# Side-chain recognition between a nanobody and profilin

Target, profilin: MSAWDPYLDNLIARSKDGAGNTHIDKACIIGMNDGGSLWITATHANAIQITQPEAKTIAQCFNSKKYDTFTMNGVRVGGLKYQFLREMDNTVFAKKKEHGAVTLQASKTAVIIAHCPEGKQQGTANKAVNDIVEYLVSVGV

Starting nanobody, numbered sequentially along the chain: QLQLVESGGGLVQAGGSMRLSCAASRNIDHGDVGWHRQAPGKQRELVAKILIEFPVYADSVKGRFTISRDNTKNTVYLQMNSLKVEDTAVYYCAAYDFLGGTTYWGQGTQVTVSS

The two are predicted to dock like this:
Amino acid sequence: MSAWDPYLDNLIARSKDGAGNTHIDKACIIGMNDGGSLWITATHANAIQITQPEAKTIAQCFNSKKYDTFTMNGVRVGGLKYQFLREMDNTVFAKKKEHGAVTLQASKTAVIIAHCPEGKQQGTANKAVNDIVEYLVSVGV
Amino acid sequence: QLQLVESGGGLVQAGGSMRLSCAASRNIDHGDVGWHRQAPGKQRELVAKILIEFPVYADSVKGRFTISRDNTKNTVYLQMNSLKVEDTAVYYCAAYDFLGGTTYWGQGTQVTVSS
């Protein structure tokens, strides 16, 4: 069990609104500086099943701050191709019809990847991701 | 409740070395744990902290002090080398649990560096 698993759990919990709806169902954390290594337990029930080639591509994009691969080839997460929407403030947004959206946000050393299911509120999901990333940045991660 | 117990302090000659330990009463693998110090008449200041495997150091101790953790013992260590008289202070272990939003403090251990 990874010491990062509670951060995945907390991210999902933070995405819960006042009505009890949870806006992130799956997430993962990958390293930016180590070729996209998975920091959470791969068999965690709420882990995105990200592949090593997908994680490597994501890490490379955020390290270089060059997102052309996402524009040309989509954002590939968990065997699915999401349509790149935009990048802003070290955060990439992408969506796939009937699957929902993914948010990818980088700290200094990691990328948090969160899935917002179709019909859920991406804004609430994004706030939860940002809260965790801001903390990680504040402690040098 | 989380209890933190510091040990390893005492008197040391300038240029010497000392290792502080902070034993936690339960698992702290996911929290940021570190050391602050307070010299007489001064404000408490961060010395070093570690989140999982990522350390951060105050400029005044970088290169001389090393923070590490042993998760099998729920213990965080501060290795202090090339000690200076200005390192004299009470050293406090602190753990911040971001998930619960609470900071826990130890009772402190005195480090005295004599010239």

All structures and binding outcomes described here were predicted by computation, and none was measured.

1. The first mutant carried F54L, which appeared in the model to impair binding severely. In CDR2 of the binder, F54 had rested against profilin's W4, W39, T109 and V141. With leucine, no reliable complex was predicted, suggesting that this largely nonpolar patch needed the reach and flat face of a ring.

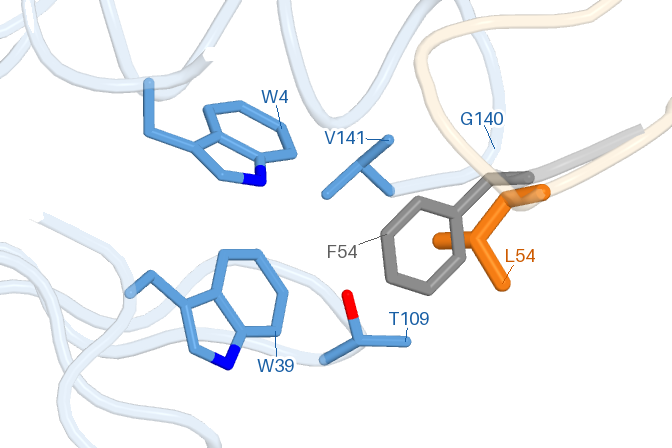
F54L overlaid on the earlier pose, with the old side chain gray, the new one orange, and profilin's W4, W39, T109 and V141 blue. Throughout, dashed lines are the polar contacts of just the one model drawn; a bond that most other predictions lack is treated as absent in the text.

2. In brief, the prediction for F98Y was far worse binding. F98, in CDR3, had lain among target residues Y7, R14, I132 and Y135, whereas the mutant could not be placed with confidence. Tyrosine added only a hydroxyl, which may have lacked room or a hydrogen-bond partner.

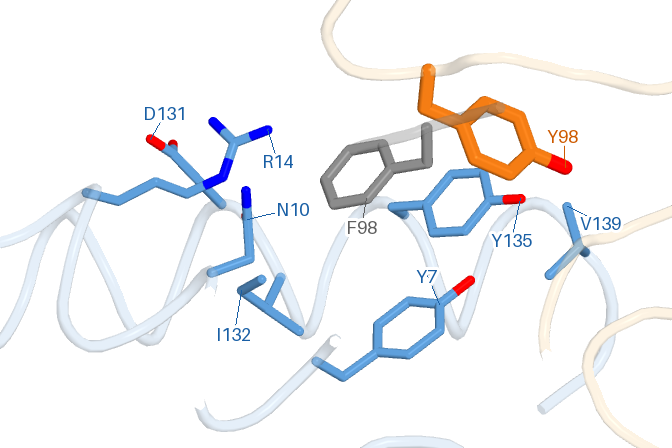
F98Y overlaid on the earlier pose, near profilin's Y7, R14, I132 and Y135.

3. The binder carrying Y96L fell far short of the working design, still the starting sequence, in predicted binding. Its CDR3 residue Y96 had leaned on target Y135, and leucine gave no dependable pose. Contact between the two aromatic rings was probably hard for a shorter, branched side chain to reproduce.

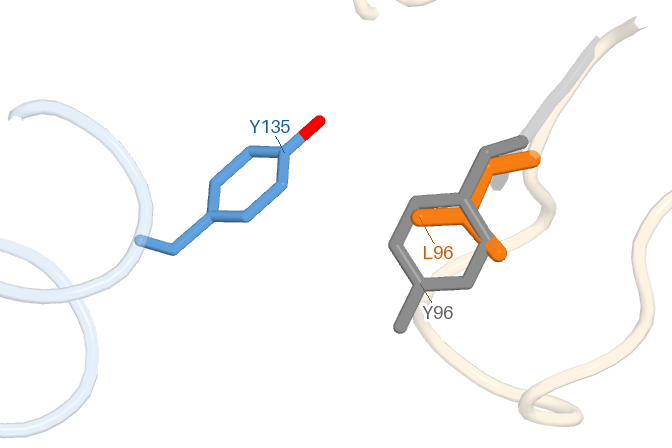
Y96L overlaid on the earlier pose, beside profilin's Y135.

4. When L99F was modeled, the complex was greatly stabilized. Leucine at this CDR3 position had reached only target N10, while phenylalanine also covered P6 and Y7 on the same helix. The broader ring presumably buried more of the helical surface. L99F entered the working design.

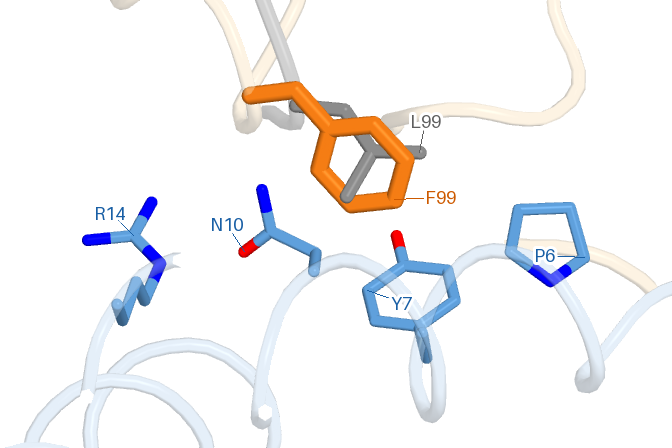
L99F with profilin's P6, Y7, N10 and R14.

5. Predicted binding for F98I was far weaker than that of the working design. Binder F98 had contacted target Y7, R14, I132 and Y135, and by now also made a backbone hydrogen bond to R14. Isoleucine left the binding mode uncertain, implying that hydrophobicity without the phenyl shape was insufficient.

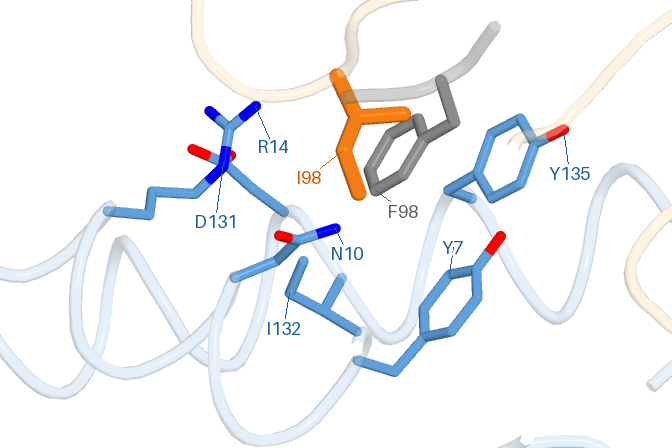
F98I with profilin's Y7, R14, I132 and Y135.

6. With Y96W/F99N in place, the target was predicted to be engaged far less well. No convincing pose remained to replace the contacts of Y96 with target Y135 and of F99 with target P6, Y7 and N10. Either the bulkier indole or the small polar amide could have been responsible.

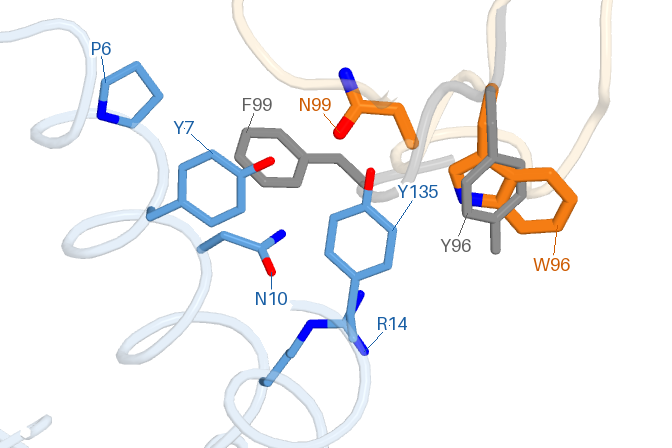
Y96W/F99N overlaid on the earlier pose, near profilin's P6, Y7, N10 and Y135.

7. The mutation modeled next was F99V, and it appeared to weaken binding. Valine kept the contact with target N10 but gave up P6 and Y7, and binder F98 lost its backbone hydrogen bond to target R14. Like the original leucine, valine seemed too small to span this stretch of helix.

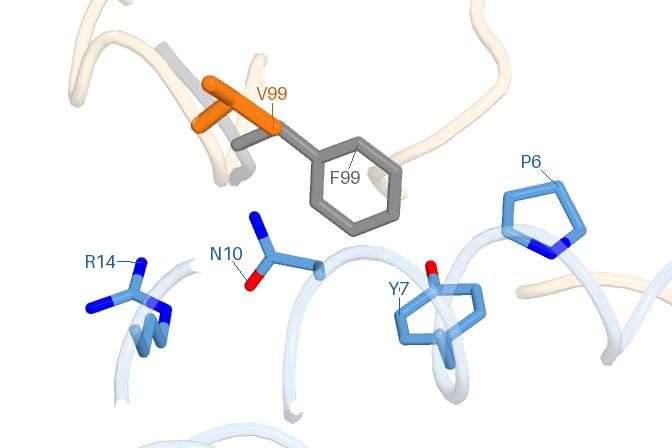
F99V with profilin's P6, Y7, N10 and R14.

8. The computed verdict on L51F/I52V, both in CDR2, was much worse binding. L51 had touched target Y7 and V139, and phenylalanine added W4, Y135, L136 and V141. At position 52, valine kept target W4 but lost A3. Elsewhere, binder D32 lost its hydrogen bond to target Y135, while binder K49 and F54 parted from target V139 and W39, respectively. The new ring may have gained contacts by displacing its neighbors, although its effect could not be separated from that of valine.

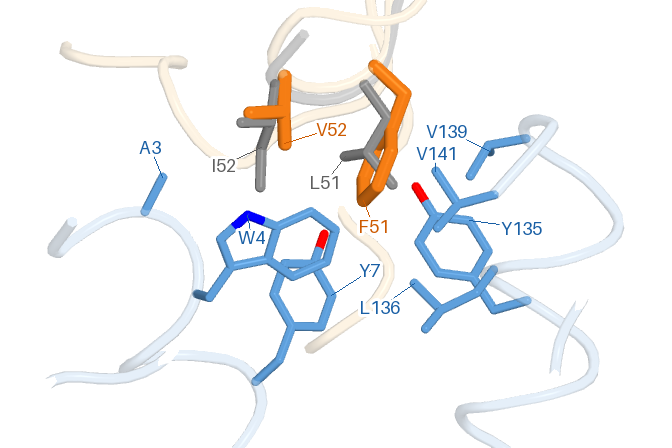
L51F/I52V with profilin's A3, W4, Y7, Y135, L136, V139 and V141.

9. The binder carrying G31L outperformed the working design in predicted binding. This CDR1 glycine had only grazed target Y7 and Y135, and leucine made no consistent contact of its own. Binder H30 gained packing against target Y7, as did binder L51 against target Y135, while the D32 hydrogen bond and K49 contact were lost from the binder. The benefit was probably indirect, perhaps through a less flexible loop. G31L was retained alongside L99F.

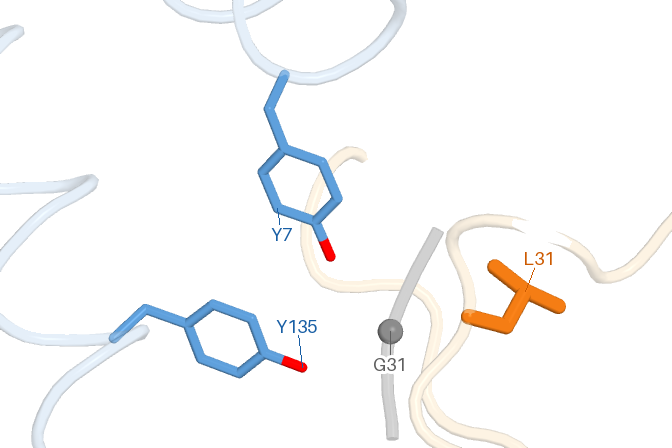
G31L with profilin's Y7 and Y135.

10. Modeling I52L gave a strongly destabilized complex. Both isomers lay against target A3 and W4, and binder L51 even gained a contact with target Y7. The contacts did not explain the loss.

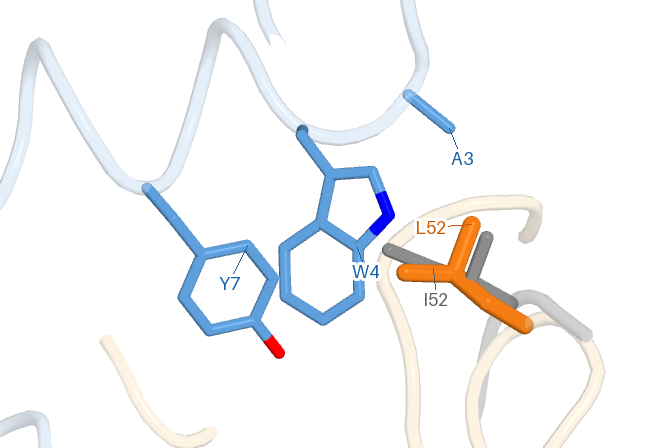
I52L with profilin's A3, W4 and Y7.

11. For D29I, expected binding was about equal to that of the working design. Isoleucine turned the CDR1 aspartate's marginal contact with target A3 into definite packing, but covering an alanine methyl apparently offered little. The mutation was not kept.

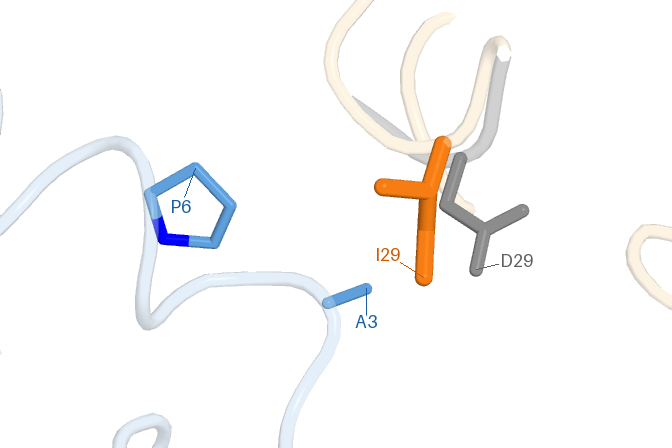
D29I with profilin's A3 and P6.

12. With Y96M in place, the modeled binder engaged profilin less well. Methionine merely brushed target Y135, on which tyrosine had rested, and binder H30 and L51 lost their respective contacts with target Y7 and Y135. As with leucine, a nonaromatic chain seemed a poor substitute for the ring.

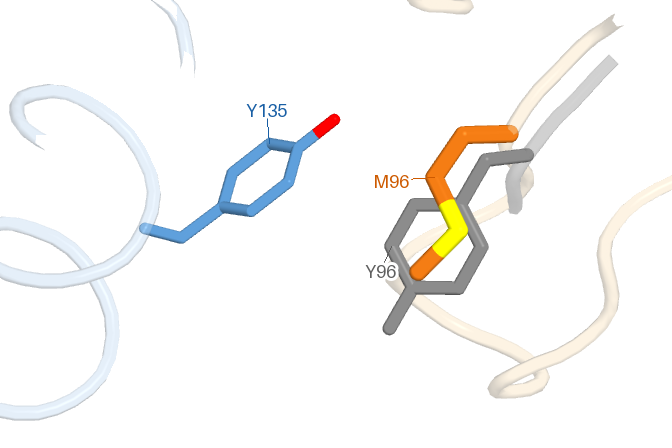
Y96M with profilin's Y135.

13. This mutant combined D32L/I52M, and in the model it appeared to enhance binding. In CDR1, D32 had been left with only glancing contacts to target Y135 and V139, whereas leucine settled against V139. Methionine kept isoleucine's contacts with target A3 and W4 and extended to Y7. Binder L51 shifted from target Y135 to V141, and binder F54 left target W4. Better nonpolar coverage was a plausible cause, though neither mutation could be credited alone. Both joined the working design.

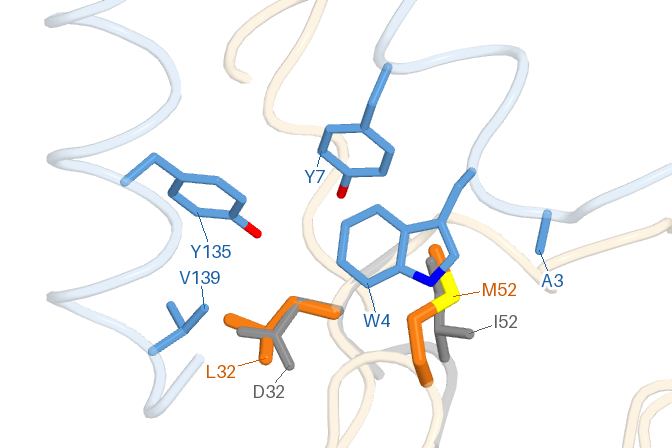
D32L/I52M with profilin's A3, W4, Y7, Y135 and V139.

14. Summed up briefly, H30M/F54W was predicted to be far worse. Binder H30 had contacted target P6 and Y7, with a backbone hydrogen bond to Y7, and F54 had lain against target W39, T109 and V141. The mutant had no trustworthy pose. Loss of the imidazole, crowding by the indole, or both may have been at fault.

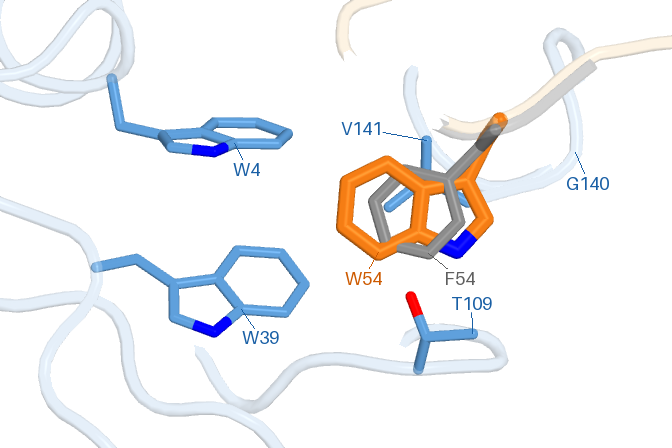
F54W with profilin's W4, W39, T109 and V141.

15. Carrying F54I, the binder greatly underperformed the working design in computed binding. Of phenylalanine's three target partners, isoleucine retained V141 and lost W39 and T109. Together with F54L, this suggested that branched aliphatic chains could not bridge the patch.

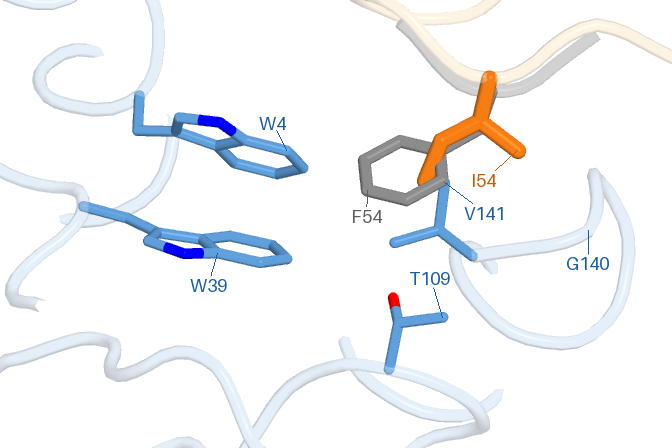
F54I with profilin's W4, W39, T109 and V141.

16. When L51V/F54S was modeled, the complex was severely destabilized. L51 had covered target V139 and V141, next to F54 on target W39, T109 and V141, and no reliable arrangement survived. Shrinking both side chains probably removed too much nonpolar surface, although their separate shares were unknown.

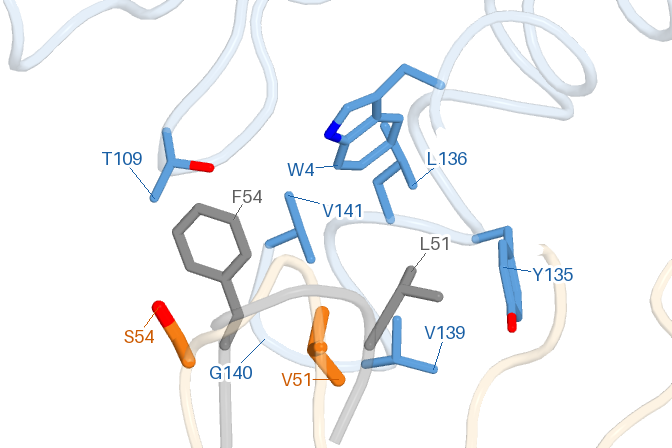
L51V/F54S overlaid on the earlier pose, near profilin's W4, T109, V139 and V141.

17. Predicted affinity for H30L lay far below that of the working design. Leucine still met target P6 but lost both the packing and the backbone hydrogen bond to target Y7. Histidine's flat, polar ring apparently supported an interaction that leucine could not.

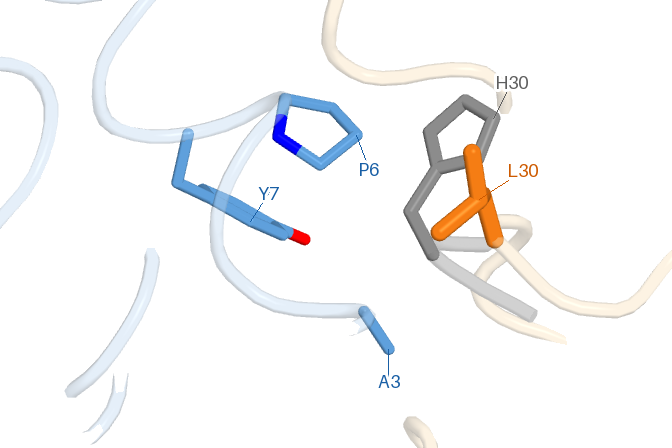
H30L with profilin's A3, P6 and Y7.

18. With L51A in place, profilin was expected to be bound far more weakly. Leucine had reached target V139 and V141, while the alanine mutant could not be positioned reliably. A lone methyl group was presumably too short to meet those valines.

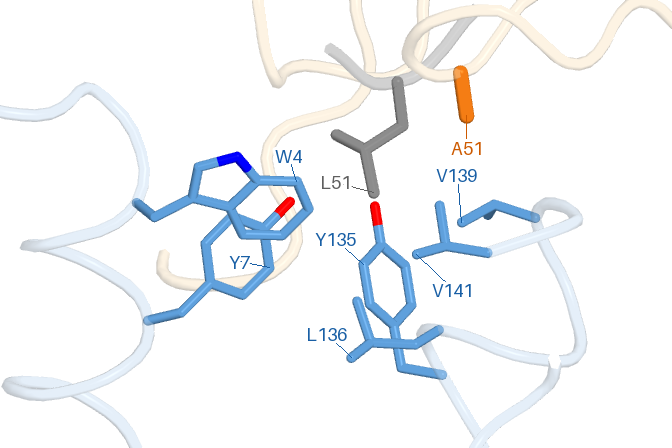
L51A with profilin's Y135, L136, V139 and V141.

The best design overall was mutant 13, which carried G31L/D32L/I52M/L99F. It had a confidently modeled interface and was predicted to bind far better than the starting nanobody.

Final sequence: QLQLVESGGGLVQAGGSMRLSCAASRNIDHLLVGWHRQAPGKQRELVAKILMEFPVYADSVKGRFTISRDNTKNTVYLQMNSLKVEDTAVYYCAAYDFFGGTTYWGQGTQVTVSS

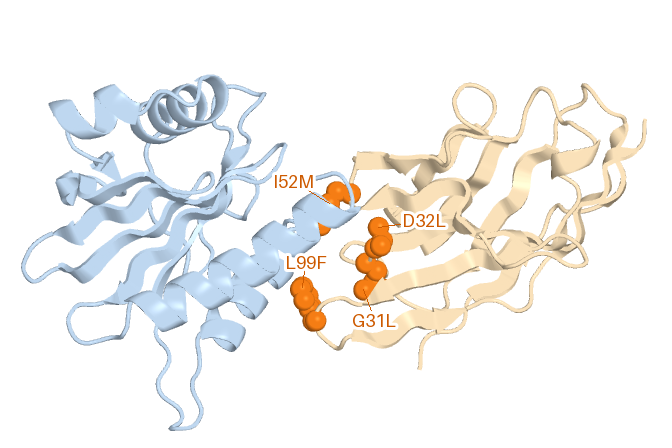
The whole final complex, with profilin pale blue, the nanobody pale orange and the G31L/D32L/I52M/L99F side chains as orange spheres.

The predictions favored a binder that met profilin with rings of particular sizes. Phenylalanine was preferred at binder position 54 against target W39, T109 and V141, at 98 against target R14, I132 and Y135, and at 99 along target P6, Y7 and N10. Binder Y96 supplied an aromatic partner for target Y135, and binder H30 combined packing with a backbone hydrogen bond at target Y7.

Around these rings, the models favored medium-sized nonpolar side chains on the binder: L51 against target V139 and V141, and, as a pair, L32 on target V139 and M52 across target A3, W4 and Y7. Leucine at 31 seemed to help indirectly.

The predictions argued against replacing any of those rings with an aliphatic chain, adding a hydroxyl at 98, shortening 51 or placing leucine at 52. Larger rings at 51, 54 and 96 also fared poorly, although each was tried only alongside another mutation. Fit at each position appeared to matter more than added bulk or additional contacts.